A binder for this site on L-rhamnose 1-epimerase faces mixed chemistry: leucines and aromatic rings that are costly to leave in water lie among arginines and loop backbone that are costly to bury without a partner. Our binder is a nanobody, numbered sequentially along its chain rather than by an antibody scheme. All structures and binding effects here are computed, not measured, and may be mistaken.

The target sequence: MRRVAQVIGLRPGKAAEYRELHRAVPGPVLDRLRRSHIANYSIHLLGDRLFSYFEYHGEDLAADLALMADDPATQEWWRLTAPCQRPVDEAGPGAWWASGEQVFLME

The starting nanobody: EVQLVESGGGLVQAGGSLRLFCAASGFDFSDYLMAWLRQAPGKRREWVAMINLDSSAYYADSVKDRFTISRDNAKNTVSLQMNSLKPEDTAIYFCAAFYAFYFSIEEGLAHWGQGTQVTVSS

Predicted complex (target, then binder):
Amino acid sequence: MRRVAQVIGLRPGKAAEYRELHRAVPGPVLDRLRRSHIANYSIHLLGDRLFSYFEYHGEDLAADLALMADDPATQEWWRLTAPCQRPVDEAGPGAWWASGEQVFLME
Amino acid sequence: EVQLVESGGGLVQAGGSLRLFCAASGFDFSDYLMAWLRQAPGKRREWVAMINLDSSAYYADSVKDRFTISRDNAKNTVSLQMNSLKPEDTAIYFCAAFYAFYFSIEEGLAHWGQGTQVTVSS
Repeated sequence: MRRVAQVIGLRPGKAAEYRELHRAVPGPVLDRLRRSHIANYSIHLLGDRLFSYFEYHGEDLAADLALMADDPATQEWWRLTAPCQRPVDEAGPGAWWASGEQVFLME
Repeated sequence: EVQLVESGGGLVQAGGSLRLFCAASGFDFSDYLMAWLRQAPGKRREWVAMINLDSSAYYADSVKDRFTISRDNAKNTVSLQMNSLKPEDTAIYFCAAFYAFYFSIEEGLAHWGQGTQVTVSS
């Protein structure tokens, strides 16, 4: 099991739209996430940044993410959410969400 | 089959310009975040420019105001206009496609091109 924590910025004026979009995330998008072994997925908004957390229970994260990228419902969903977002300076080369290093865990 | 094919590289004198192109096939181009990266001899691959689904763009500080990334979803192409070229811009330039959900390019990038060489002489 792998714990993933990430951060991305919100574009100016997009916070309300982003909240509204997430009031009712489409069932097929949630189903694709479950089929890719993603659990306990949360997104927290603070200021102009989004903080996400999820747990990955699969054996090949890259393969499971590729299945998400090929999913039509997920593609339609990203067309709505990605324009609200902007990468933060901490993002690595070509990364959309910046990954955090786990420095403490209590189970 | 997914393919990204870069073109437009070549030899140019310092201060000159080049325009790179990336032709995409085998996937729904409009659903992907697109990027240009580069790798100079003996150096690690570095990020150059990134373009969102709505065509908003982000640039590395070293190329800001000199390079412009753009996308044409009707032609499934991404391009990089490179102006005021310097010898330190010499590198192999790569086109890449990645997903909005991925947290790093090394772990989550779906597809890479084979690269096109840009050489800037003094």

Each candidate is compared with the parent sequence, the best design so far. The first carries Asn52Val + Leu53Lys in CDR2, whose original contacts are unknown because the starting nanobody cannot be placed reliably. If the binder takes on this pair, its engagement with the target will likely be impaired. The variant cannot be placed either, so there is no structural explanation.

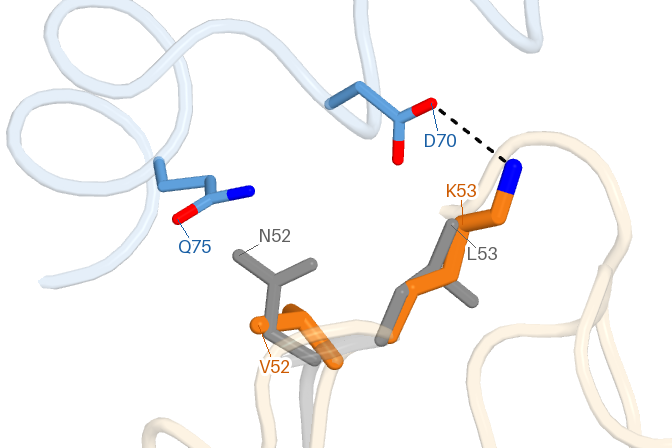
Asn52Val + Leu53Lys near target Asp70 and Gln75, with the old binder overlaid on the new pose, old side chains gray, new ones orange and target residues blue. Each close-up shows one of several predicted models, with close polar atoms joined by dashes; a bond that most other predictions lack is treated as absent in the text.

Tyr32His + Leu33Ile changes two CDR1 residues, again without known partners. In this binder, the pair is predicted to boost binding, and it is carried forward. A credible pose appears, with Ile33 against target Trp96 and His32 making no lasting contact. The branched isoleucine may suit the indole, though neither mutation is tested alone.

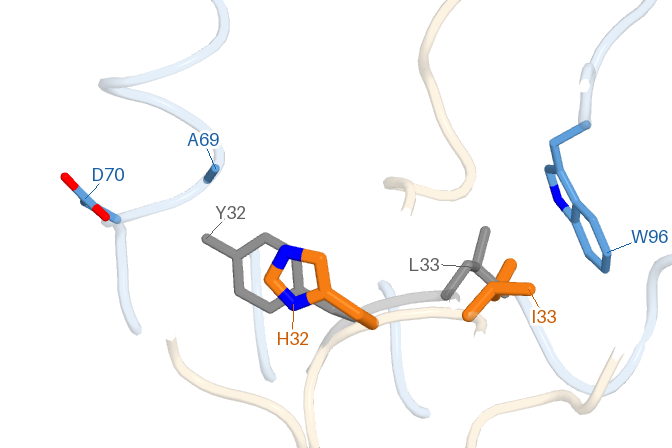
Tyr32His + Leu33Ile, with target Ala69, Asp70 and Trp96.

Next we look at Asp31Ser + Asn52Trp. Asp31 touches target Gln75 and pairs with Arg79, while Asn52 hydrogen-bonds to the target's Ala82 backbone and rests on Trp96. The predicted call is much weaker binding. No reliable pose remains, perhaps because tryptophan cannot fit where a small amide meets backbone.

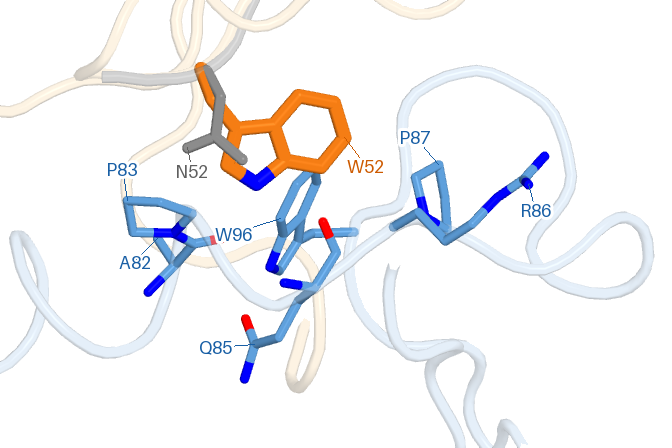
Asn52Trp laid onto the parent's pose, near target Ala82, Gln85 and Trp96.

Asp31Lys + Tyr58Ala reverses the charge facing target Arg79 and removes a CDR2 ring lying on target Arg86 and Pro87. The modelled complex binds less tightly than that of the parent sequence. Its pose is uncertain, but charge repulsion and lost packing are both plausible causes.

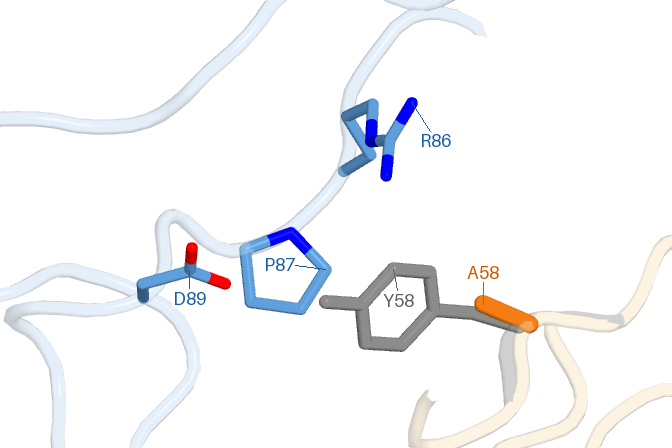
Tyr58Ala laid onto the parent's pose, near target Arg86, Pro87 and Asp89.

Asp31Ala + Ala100Pro removes that same carboxylate and alters a CDR3 residue whose backbone bonds to target Trp97. Predicted binding goes up sharply, and both mutations join the parent sequence. Pro100 keeps the bond and adds packing against target Trp78. Ala31 still touches target Gln75, while binder Asp28 now engages Gln75 and takes over the Arg79 salt bridge. Proline may also stiffen the loop usefully, but the credit cannot be divided.

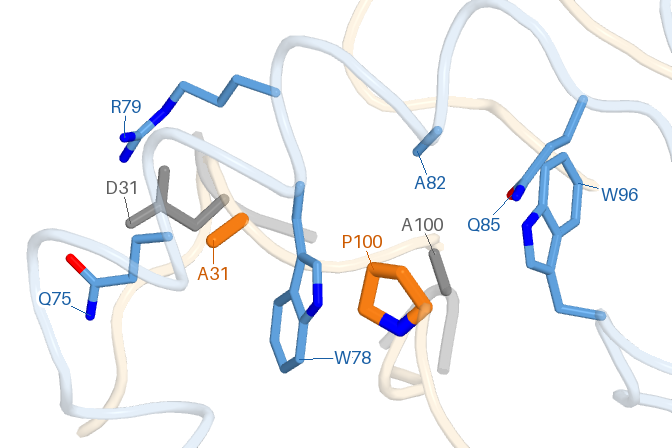
Asp31Ala + Ala100Pro, with target Gln75, Trp78, Arg79 and Ala82.

Tyr58Asn + Ile105Asn replaces the ring now covering target Arg86, Pro87 and Trp96, and a CDR3 side chain that grazes target Pro93. With these mutations, engagement will likely be impaired. Asn58 only brushes the arginine and proline, and Asn105 has no stable partner, suggesting that too little surface is buried.

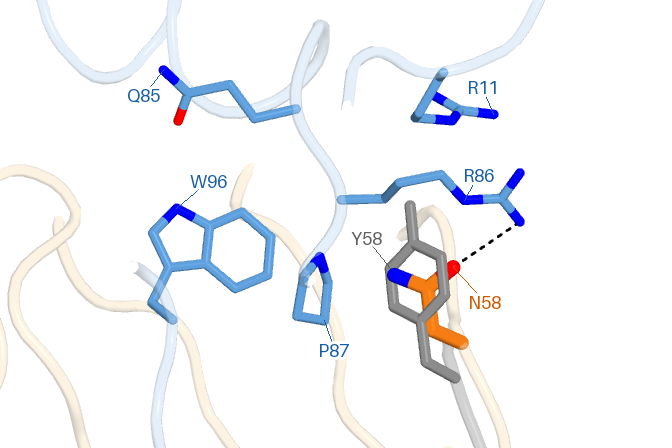
Tyr58Asn, with target Arg86, Pro87 and Trp96.

Asp54Glu + Phe98His alters a CDR2 acid that pairs with target Arg11 and touches Pro83, plus a CDR3 ring lying over target Gly94. In this binder, the pair is expected to reduce binding greatly. No dependable pose emerges. The longer acid may misplace the salt bridge, or histidine may be too polar for its surroundings.

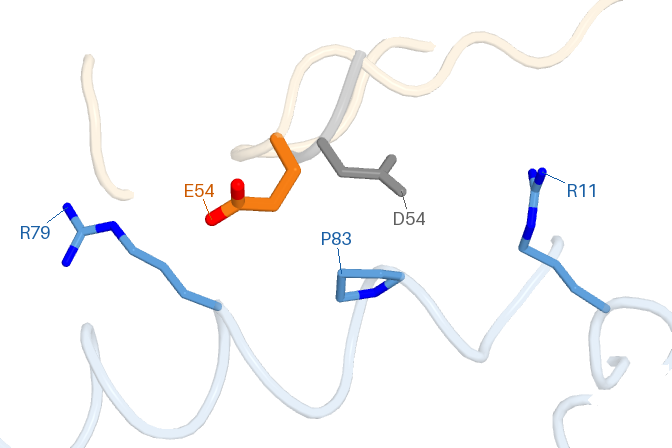
Asp54Glu, with target Arg11, Arg79 and Pro83.

We turn to Ser30Tyr, at a CDR1 serine that hydrogen-bonds to target Arg79. The prediction is reduced binding. Tyrosine leans against the arginine without making that bond, probably because its hydroxyl reaches too far.

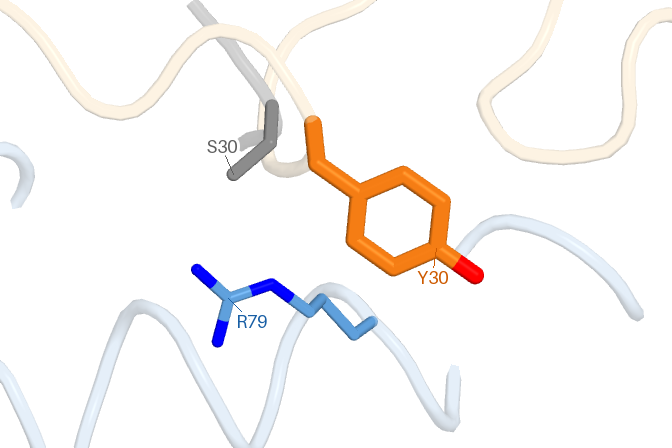
Ser30Tyr beside target Arg79.

Phe103Leu replaces a CDR3 ring resting on target Gly94 and Ala95. The variant is computed to bind less tightly than the parent sequence. Leu103 contacts target Ala95 and Trp96, and its backbone bonds to target Gln6 and Ser99. These gains may be outweighed elsewhere, as binder Leu53 leaves target Trp78 and binder Leu109 leaves target Leu61 and Ala62.

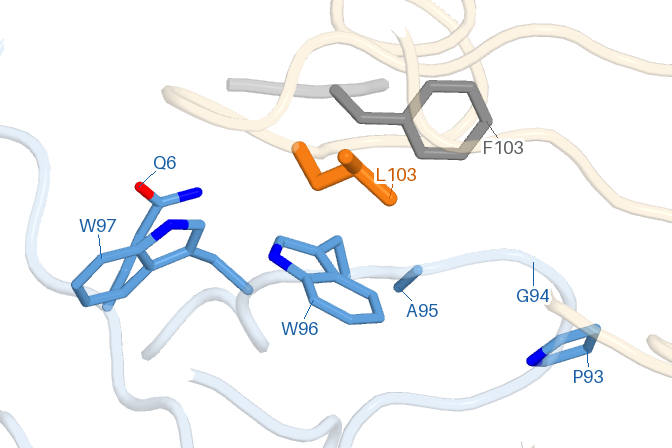
Phe103Leu, with target Gln6, Gly94, Ala95 and Trp96.

Tyr58Ala, now alone, takes the ring off target Arg86, Pro87 and Trp96. Here predicted binding goes down steeply. Alanine holds on to none of them, which suggests that the tyrosine's broad face is a major support for CDR2.

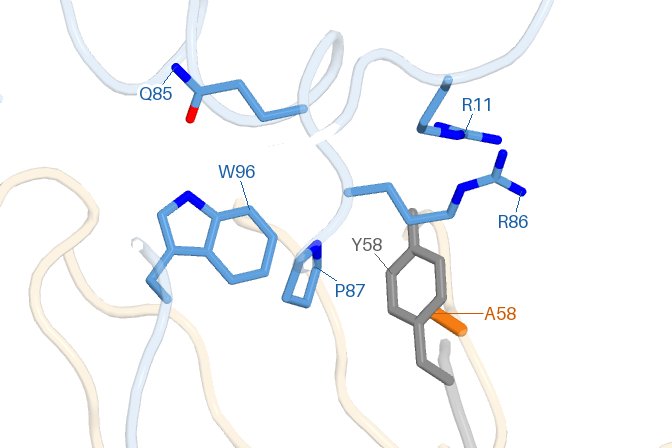
Tyr58Ala, with target Arg86, Pro87 and Trp96.

Phe98Leu + Glu107Asp exchanges the ring over target Gly94 and shortens a CDR3 acid paired with target Arg2. If the binder takes on both, engagement will likely be preserved, and the parent sequence stays as it is. Leu98 still covers Gly94 and Asp107 still reaches Arg2, so a hydrophobe and an acid seem to suffice.

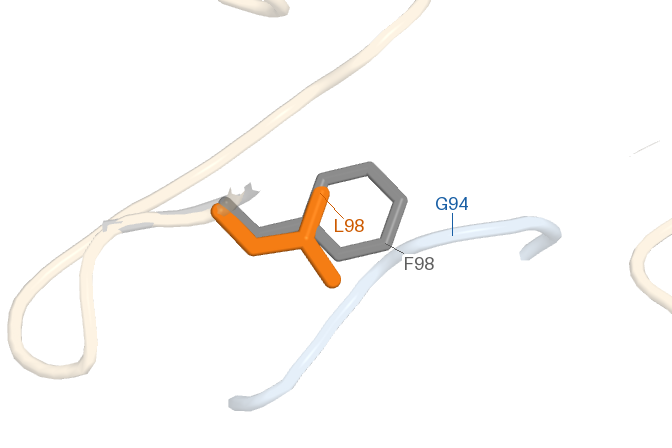
Phe98Leu beside target Gly94.

Pro100Met + Glu107Ser changes the proline that meets target Trp78 and Trp97, and that same partner of Arg2. In this binder, the pair is predicted to reduce binding severely. Met100 makes no persistent contact, Ser107 just skims target Leu65, and binder Tyr102 loses its bond to target Arg2. Either lost rigidity or lost charge could be unseating the loop.

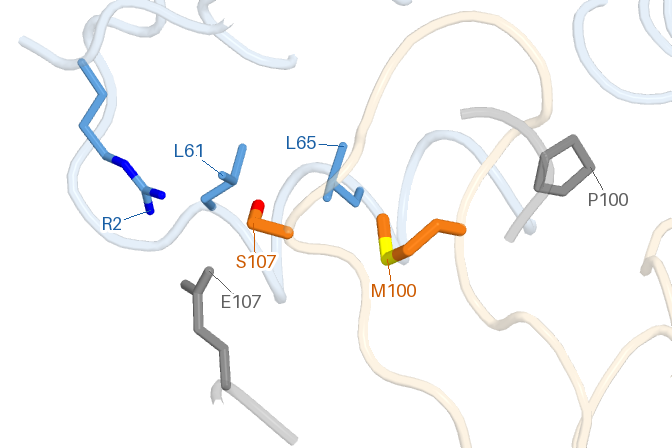
Pro100Met + Glu107Ser near target Arg2, Leu61 and Leu65, with the old binder overlaid on the new pose.

Now consider Ser30Tyr + Tyr58Leu, at the serine bonded to target Arg79 and the ring spanning target Arg86, Pro87 and Trp96. The predicted call is a large loss of binding. Tyr30 lies against target Gln75, and binder Asp28 loses its salt bridge and sits near the like charge of target Asp70. Leu58 touches target Arg11 and Arg86 but misses Pro87 and Trp96, so both loops probably suffer.

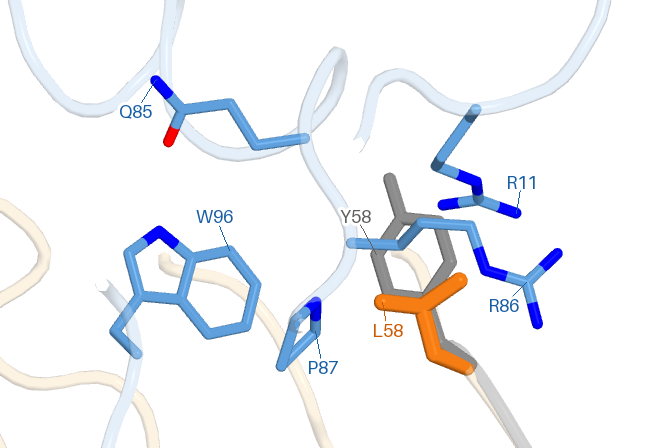
Tyr58Leu near target Arg11, Arg86, Pro87 and Trp96, with the old binder overlaid on the new pose.

Asn52Tyr + Leu109Arg replaces the amide now bonded to the target backbone at Ala82 and Gln85, and a CDR3 leucine set against target Leu61, Ala62 and Leu65. The modelled complex is far less tight than the parent's. Tyr52 gains packing but keeps only the Gln85 bond, Arg109 finds no lasting partner, and the nanobody shifts, pulling its Asp28 off target Gln75 and Arg79. Bulk at 52 and a charge facing nonpolar helix residues are both suspects.

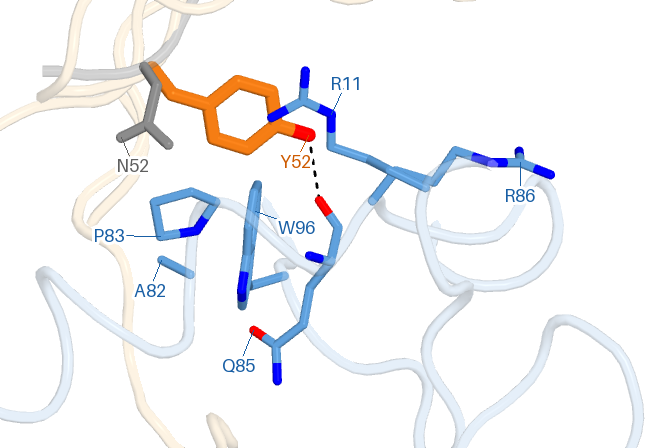
Asn52Tyr near target Arg11, Ala82, Gln85 and Trp96, with the old binder overlaid on the new pose.

Tyr58Asp puts an acid where the ring meets target Arg86, Pro87 and Trp96. Predicted binding goes down markedly. Asp58 forms salt bridges with target Arg11 and Arg86 but gives up Pro87 and Trp96. Charge pairs must compete with water, and here they apparently cannot repay the lost aromatic packing.

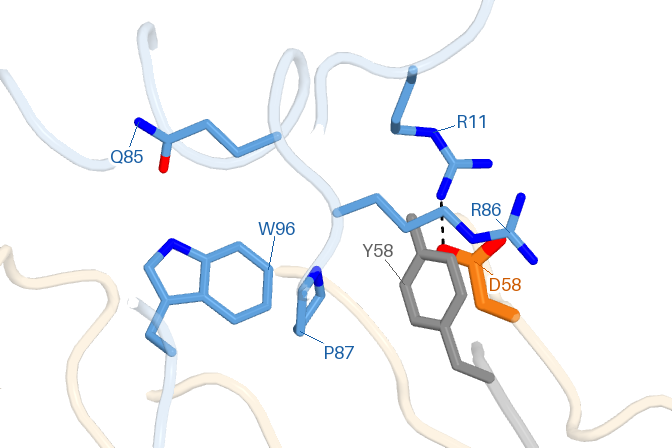
Tyr58Asp, with target Arg11, Arg86, Pro87 and Trp96.

Phe103Ser swaps the ring on target Gly94 and Ala95 for a small polar side chain. If the binder takes on this mutation, engagement will likely be greatly enhanced, and it joins the parent sequence. Serine itself hardly reaches those residues, but binder Ile105 gains a main-chain hydrogen bond with the backbone of target Gly94, and binder Pro100 now touches target Ala82. A small residue may let the two loops settle together in a way that phenylalanine and leucine do not.

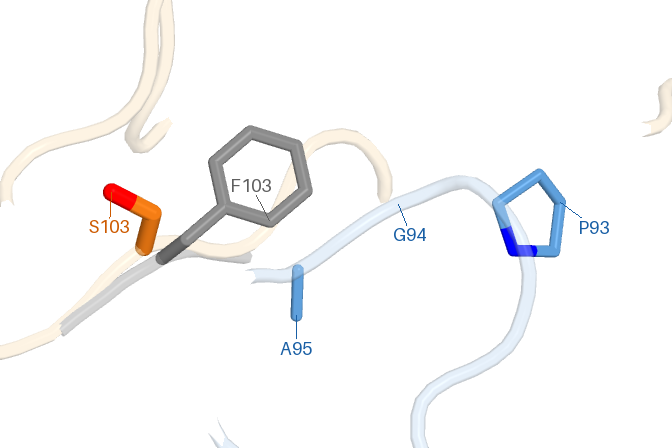
Phe103Ser, with target Pro93, Gly94 and Ala95.

Ala31Val + Phe101Trp enlarges the residue touching target Gln75 and a CDR3 ring nestled among target Leu33, Ile38, Tyr41, Phe54, Leu65, Met68 and Trp78. In this binder, the pair is expected to leave binding about the same, and it is not kept. Both positions retain their contacts, and Trp101 adds a hydrogen bond to target Tyr41. That gain may be offset as binder Asp28 loses its salt bridge and binder Leu53 leaves target Trp78.

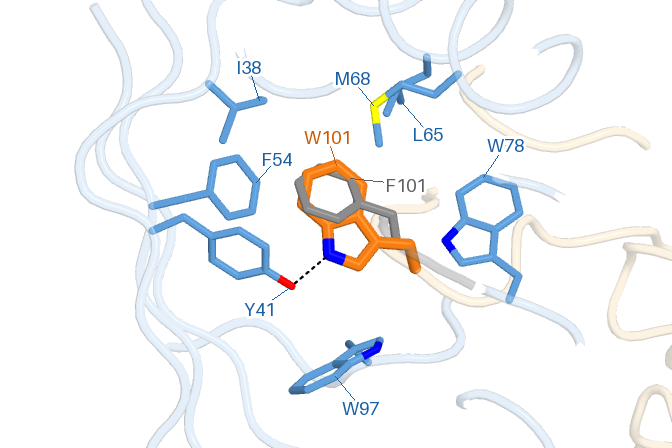
Phe101Trp, with target Ile38, Tyr41, Phe54, Leu65, Met68 and Trp78.

We look next at Asn52Gln + Leu109Tyr, which lengthens the amide bonded to target Ala82 and Gln85 and replaces the leucine on target Leu61, Ala62 and Leu65. The prediction is much weaker binding. Tyr109 keeps the leucine's partners, but Gln52 bonds to the backbone of target Gln75 instead. In the shifted pose, binder Asp28 loses its contacts and binder Arg44 approaches the like charge of target Arg86. One extra methylene at 52 may spoil the register, though the tyrosine could contribute.

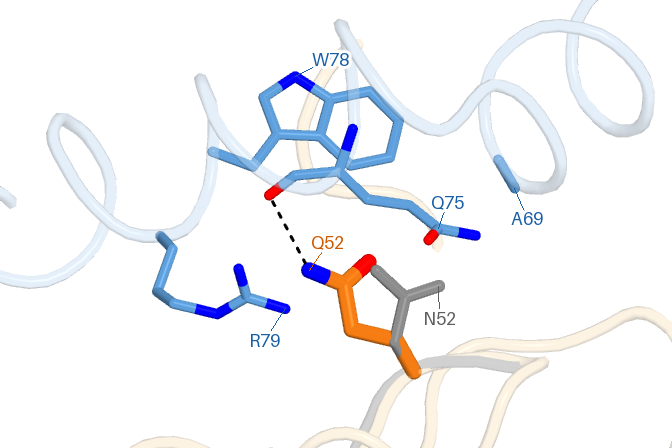
Asn52Gln near target Ala69, Gln75, Trp78 and Arg79, with the old binder overlaid on the new pose.

The best design overall carries Asp31Ala + Tyr32His + Leu33Ile + Ala100Pro + Phe103Ser. It has a confidently modelled interface and is predicted to bind far better than the starting nanobody.

Its sequence: EVQLVESGGGLVQAGGSLRLFCAASGFDFSAHIMAWLRQAPGKRREWVAMINLDSSAYYADSVKDRFTISRDNAKNTVSLQMNSLKPEDTAIYFCAAFYPFYSSIEEGLAHWGQGTQVTVSS

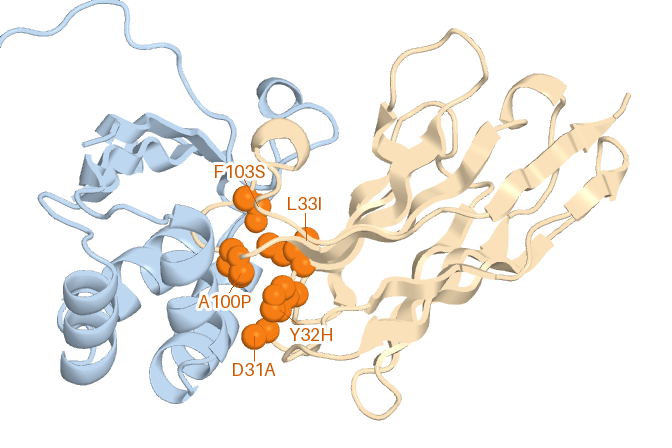
The whole final complex, with the target pale blue, the binder pale orange and the side chains that differ from the start as orange spheres.

For this target, the predictions favor a CDR3 with a large aromatic at 101 in the hydrophobic pocket, proline at 100 against target Trp78, and a small residue such as serine at 103. Around them, the better designs keep hydrophobes at 98 and 109, with Tyr102 and an acid at 107 engaging target Arg2. In CDR2 the predictions favor asparagine at 52 for the target backbone, aspartate at 54 for target Arg11 and, most clearly, tyrosine at 58 over target Arg86 and Pro87. In CDR1 they favor Asp28 and Ser30 facing target Arg79, a small nonpolar residue at 31, and isoleucine at 33 on target Trp96.

Single mutations argue against alanine or aspartate at 58, tyrosine at 30 and a bulky hydrophobe at 103. Paired mutations warn, less specifically, against enlarging 52, placing a positive charge at 31 or 109, and giving up Pro100 together with the acid at 107. In these models, a new salt bridge or hydrogen bond is often not enough when established contacts are lost to make it.